Refining a nanobody against a helical face of a bacterial enzyme

A histidine on one of the target's helices lies where all three binding loops of a nanobody meet. The target is a putative bacterial pterin-4-alpha-carbinolamine dehydratase. No binding has been measured: the structures are computed, and each outcome is estimated from the modelled interface.

Target sequence: MQTQSARLSDEEIQVRLLGISDWQLERGELQSTFSLASFPQAIFFVDAIAHIAEVEQHHPDIGIAYDKVTLRIATHSAGGITEKDFKLARRVNQLWQVLSAL

Starting nanobody: EVQLVESGGGLVQPGGSLRLSCAASGVTVSSYPVGWFRQAPGKGREFVATHRDFKGSERTNYADSVKGRFTISRDNAGNSVYLQMNSLRAEDTAVYYCLFLEVPSDTSDKIYLYWGQGTQVTVSS

The two are predicted to dock like this:
């Protein structure tokens, strides 16, 4: 199937958000904040996210406030949220599940 | 099948040095974040060090407790990651695990985090 960044409808977004309940739609972007055990572990989390983003060629806005990491994801070229945004969020959640269990 | 095998642990006196190795098979380490974690008795795994190569820009990150004493490095040709540990202290006693992240470029939503079996480091006089 051809991967294309078609803009999702509001209904499509709300359905997909049910699968990633730790994320919300804020000002047209998927947003979530993650708390790590320490600043170096927050930096490791960010480094791993950066690697995921490079493989996907789709990058979030990343904010770091000490041990907290806030991600904002949208597809600016599509003017909204696309399946690429949800794929990235889901992969971030898999990374988080492993790291939070440490 | 992906495997990470740590080696190089052992018993060493305070102030001594050890070099840990992590040999990877079934996947390359050249493009993915790699790191070392450790687990002391009765504690959870804690972050030790990571190395990444991000479009030719190398970056290392260390836990505060090991900064200046430990050095992480890669040998891409040998598909291995190393942790040089100097000025070892009793609190460095732990099982050390290497970590590898694999991010498939296909349509899958999956990522894979691989842990080695661990190598024991004991710092005791």

Numbering runs sequentially along each chain, not by an antibody scheme. The histidine is target H51. To one side, the nanobody's framework covers target P40, F44 and L102, while CDR2 faces the acidic D47 and E54. To the other, CDR3 runs past target I52, V55, L95 and V98 and makes polar contacts with K87, R90, R91 and Q94. Every replacement is made in the binder and judged against the parent sequence, the best design so far.

Trial 1 makes two replacements, P to L at position 33 in CDR1 and S to D at position 108 in CDR3. The proline rests on target H51, and the serine shares a backbone hydrogen bond with target R91. Predicted affinity rises, and this becomes the parent sequence. L33 reaches target F44 and A48 as well as H51, while D108 keeps the backbone bond. Wider nonpolar contact is a plausible cause, though the two changes are not separated.

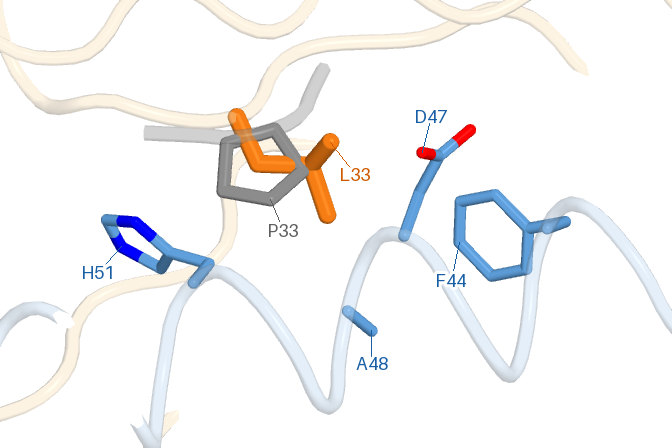
P to L at position 33 beside target F44, D47, A48 and H51, with the old side chain gray, the new one orange and the target blue. In every panel, a dashed line is a polar contact in that particular model; some don't hold up in repeat predictions, and the text doesn't count them.

Trial 2 combines Y to W at position 32 in CDR1 with R to K at position 59 in CDR2. The tyrosine grazes target H51, and the arginine now forms a salt bridge with target D47. The pair is predicted to weaken binding and is dropped. W32 still only grazes H51, and K59 has no stable contact. The shorter lysine may be unable to hold the salt bridge.

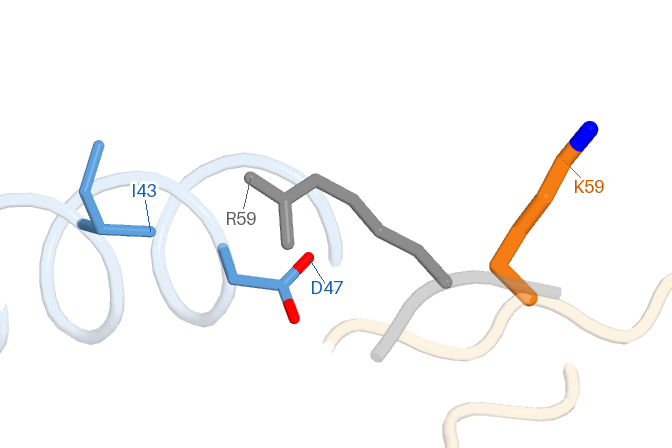
R to K at position 59, with target I43 and D47.

Trial 3 changes I to R at position 111 in CDR3, where isoleucine nestles among target I52, R91, Q94 and L95. Predicted affinity falls. The arginine holds none of these contacts, probably because a positive charge suits neither the nonpolar residues nor the neighboring R91.

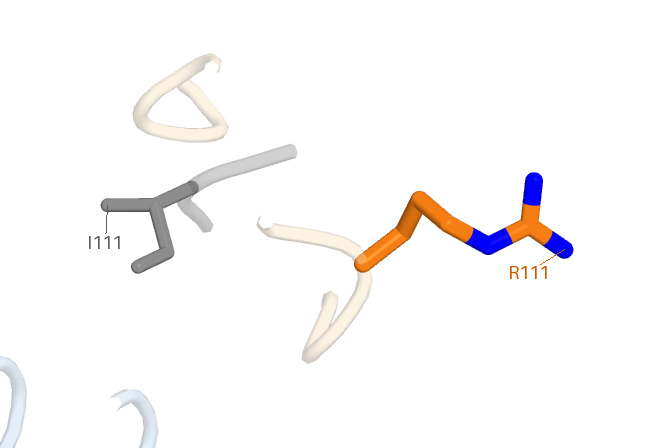
I to R at position 111, with the old binder laid onto the new pose and no target residue close enough to draw.

Trial 4 tries Y to R at position 32 and L to Y at position 101 in CDR3. Y32 skims target H51, while L101 lies against A48 and H51. The result is a large predicted loss. R32 remains peripheral, but Y101 adds contacts with target I52 and L95 and a hydrogen bond to the A48 backbone. These additions do not explain the loss, although the ring may crowd the interface.

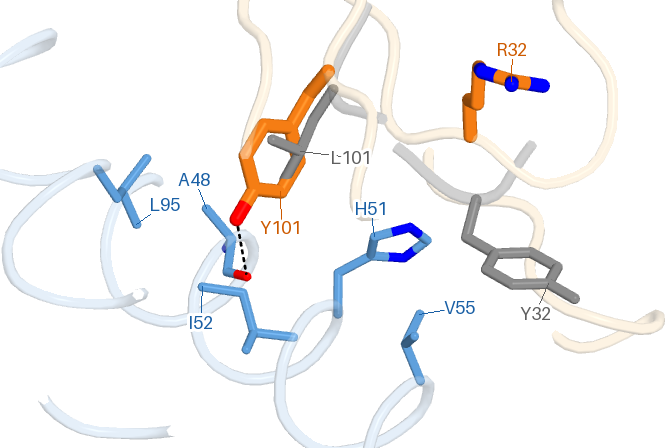
L to Y at position 101 and Y to R at position 32, with target A48, H51, I52, V55 and L95.

Trial 5 pairs L to Y at position 33 with F to L at position 54 in CDR2. L33 covers target F44, A48 and H51, and F54 leans on E54. Predicted affinity falls sharply. Y33 hydrogen-bonds to target D47 and L54 reaches V55, but binder R59 loses its salt bridge. The tyrosine may disturb the arrangement around D47.

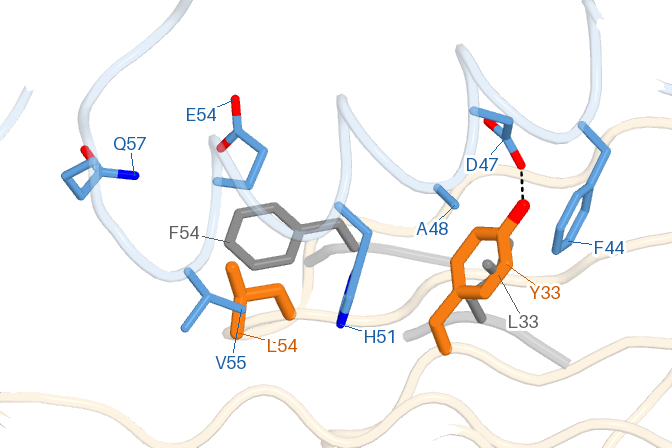
L to Y at position 33 and F to L at position 54, with target F44, D47, A48, H51, E54, V55 and Q57.

Trial 6 introduces L to H at position 33 and D to Q at position 109 in CDR3. The leucine sits over target F44, A48 and H51, and the aspartate forms a salt bridge with R90. Together they are predicted to weaken binding greatly. H33 hydrogen-bonds to target H51 but leaves A48, and neutral Q109 loses the salt bridge and a backbone bond to Q94. Either change could be responsible.

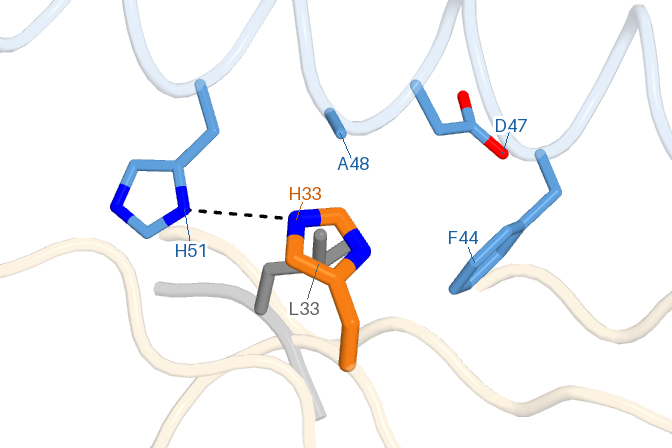
L to H at position 33, with target F44, D47, A48 and H51.

Trial 7 makes F to R at position 54 and K to N at position 110 in CDR3. F54 touches target E54, and K110 has a backbone bond with R91. Predicted affinity is essentially unchanged, so the parent sequence stays. R54 finds no lasting partner, and N110 keeps the backbone bond, which suggests that neither original side chain is essential.

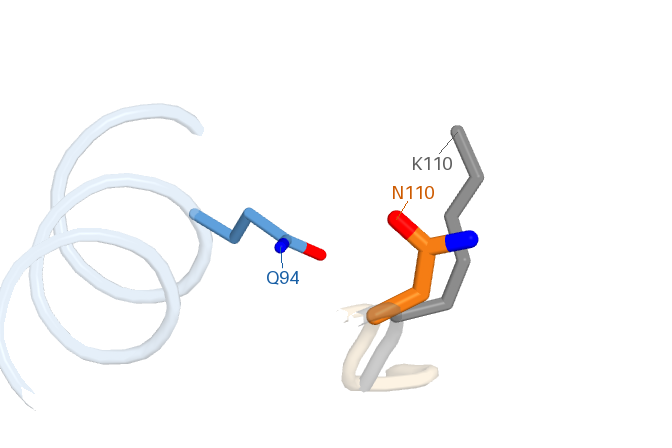
K to N at position 110, with target Q94.

Trial 8 joins L to I at position 33 with L to K at position 113 in CDR3. The first leucine contacts target F44, A48 and H51, and the second V98. A large predicted loss follows, and the complex cannot be modelled with confidence. A charge beside V98 or altered branching at position 33 might be the cause, but no reliable contacts are available to tell.

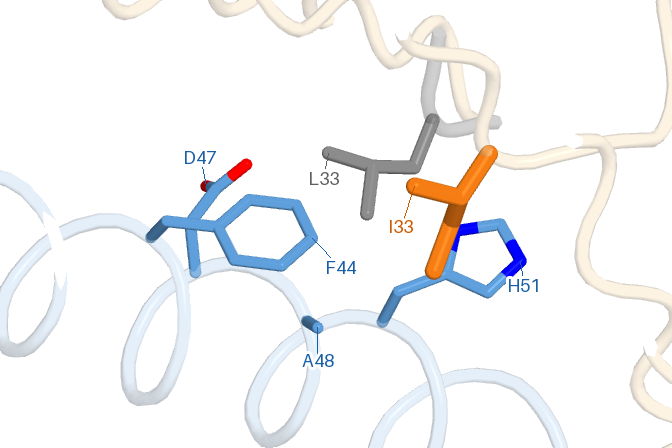
L to I at position 33, with target F44, D47, A48 and H51.

Trial 9 makes D to S at position 108 and K to D at position 110, both of which meet target R91 through backbone bonds. Predicted binding holds level, and the parent sequence is retained. Both bonds survive, and S108 adds one to target K87. Such bonds need no particular side chain, which may explain the tolerance.

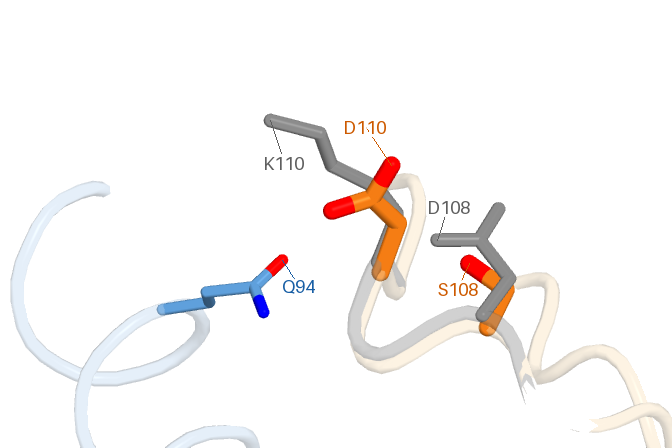
D to S at position 108 and K to D at position 110, with target Q94.

Trial 10 changes T to S at position 50 in CDR2, where threonine abuts target F44. This is predicted to strengthen binding and is carried forward. Serine keeps the F44 contact, while binder L33 loses touch with H51. No new contact explains the gain, but removing a methyl group may ease the fit.

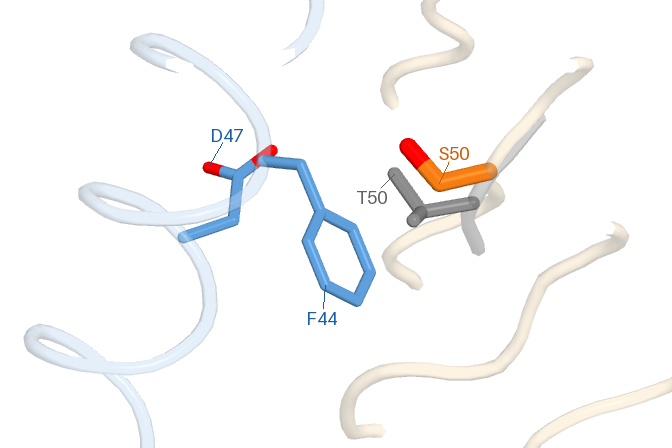
T to S at position 50, with target F44 and D47.

Trial 11 combines R to Y at position 52 in CDR2 with L to I at position 113. R52 forms a salt bridge with target D47, and L113 lies on L95 and V98. Predicted affinity rises, and both replacements enter the parent sequence. Y52 settles against target D47 and H51, while I113 keeps the leucine's partners. With binder R59 available to pair with D47, a ring may be more useful here than a second charge, though I113 could also contribute.

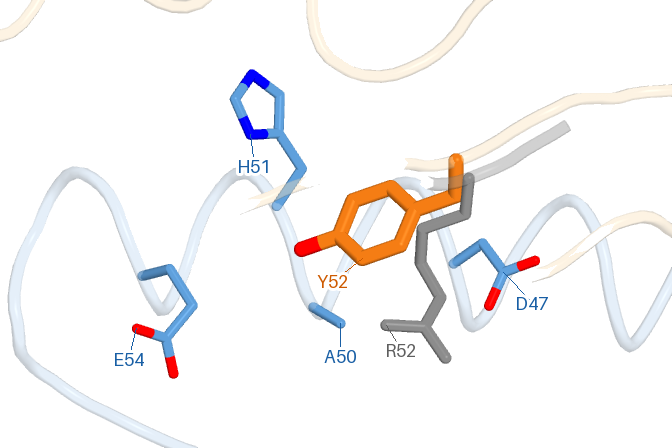
R to Y at position 52, with target D47, A50, H51 and E54.

Trial 12 changes V to R at position 103 in CDR3, where valine fits against target H51, I52 and V55. The outcome is a predicted loss. Arginine retains only V55, and the loop's backbone bonds to R91 rearrange. A long, charged side chain seems poorly matched to this compact, largely nonpolar spot.

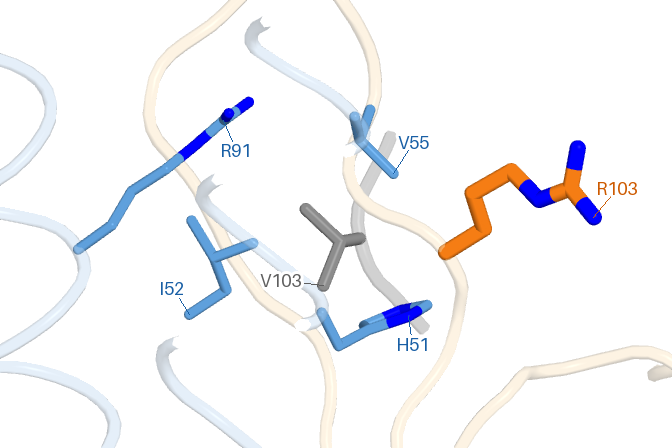
V to R at position 103, with target H51, I52, V55 and R91.

Trial 13 tries F to W at position 54 and D to S at position 108, which touch target E54 and R91 respectively. There is no clear predicted change, and neither is kept. W54 spreads onto target H51 and V55 and hydrogen-bonds to E54, while S108 preserves the backbone bond. Extra contact here apparently adds little.

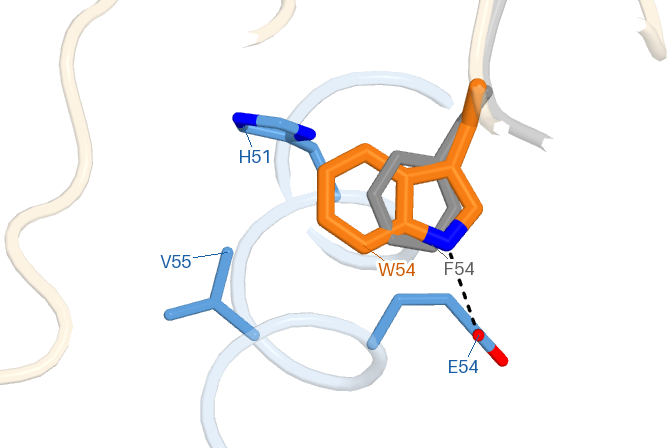
F to W at position 54, with target H51, E54 and V55.

Trial 14 makes I to F at position 111, amid target I52, R91, Q94 and L95. Predicted affinity drops steeply. The ring touches the same residues, but the backbone bond to Q94 disappears, as do those from binder P104 and D108 to R91. The bulkier side chain probably nudges the loop out of place.

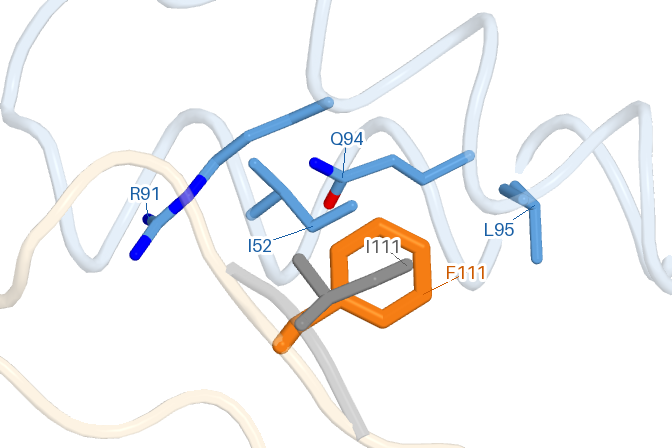
I to F at position 111, with target I52, R91, Q94 and L95.

Trial 15 pairs V to I at position 103 with I to Y at position 113. V103 contacts target H51, I52 and V55, and I113 contacts L95 and V98. The predicted loss is large. I103 keeps its partners, but Y113 leaves L95 and binder I111 leaves I52. Added bulk at either position may disrupt the packing of CDR3.

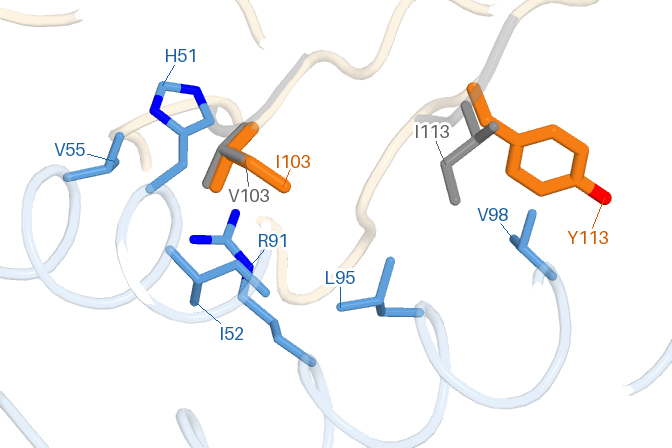
V to I at position 103 and I to Y at position 113, with target H51, I52, V55, R91, L95 and V98.

Trial 16 changes Y to F at position 32, which now rests on target H51. Predicted affinity stays about the same, as does the parent sequence. F32 touches H51 and also E54, so the hydroxyl group appears dispensable.

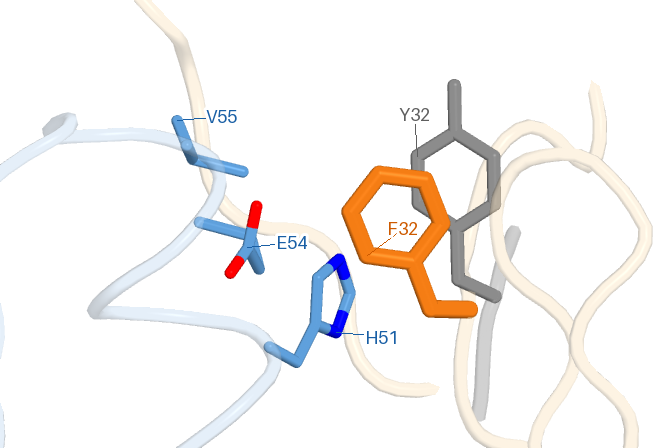
Y to F at position 32, with target H51, E54 and V55.

Trial 17 makes Y to H at position 32 and K to M at position 110. The tyrosine lies on target H51, and the lysine has its backbone bond with R91. The pair gives a predicted gain and is kept. H32 stays on H51, and M110 retains the bond while adding contact with target Q94. Binder Y52 also gains a hydrogen bond to H51, and F54 now touches that histidine. Improvement at either site could account for the result.

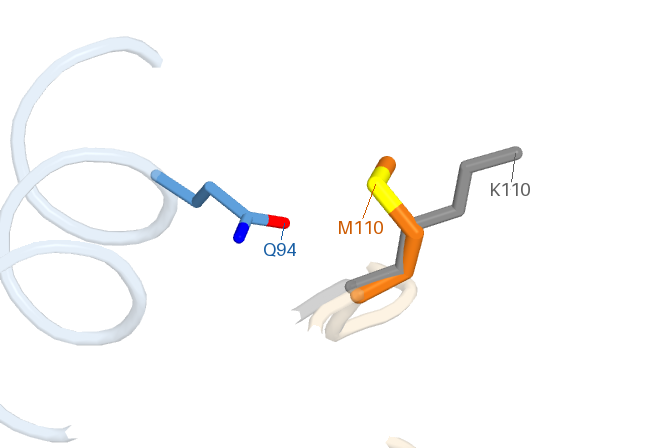
K to M at position 110, with target Q94.

This design is the best overall, with a confidently modelled interface and much higher predicted affinity than the start. It carries H32, L33, S50, Y52, D108, M110 and I113.

Final nanobody: EVQLVESGGGLVQPGGSLRLSCAASGVTVSSHLVGWFRQAPGKGREFVASHYDFKGSERTNYADSVKGRFTISRDNAGNSVYLQMNSLRAEDTAVYYCLFLEVPSDTDDMIYIYWGQGTQVTVSS

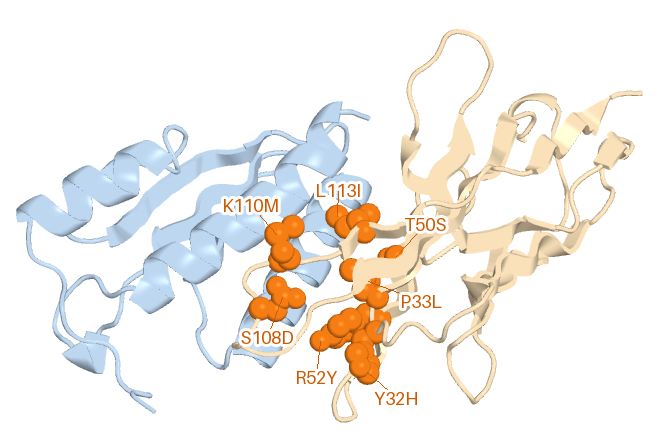
The final complex, with the target pale blue, the binder pale orange and side chains that differ from the start as orange spheres.

Against this target, the predictions favor close-fitting aliphatic side chains along the helices: binder L33 over target F44 and A48, L101 on A48, V103 against I52 and V55, I111 between I52 and L95, and I113 on L95 and V98. They favor a small serine at position 50 beside target F44, which framework F37 and F47 also cover, and rings at positions 32 and 52 around target H51. The favored designs keep two salt bridges, binder R59 to target D47 and binder D109 to target R90, along with the CDR3 backbone bonds to K87, R91 and Q94. Positions 54, 108 and 110 appear more tolerant.

The clearest things to avoid are arginine at position 103 or 111 and phenylalanine at 111. Rings at positions 33, 101 and 113 are also suspect, though each is tested only alongside another replacement. Throughout, the predictions favor a side chain that fits without displacing its neighbors over one that merely touches more of the target.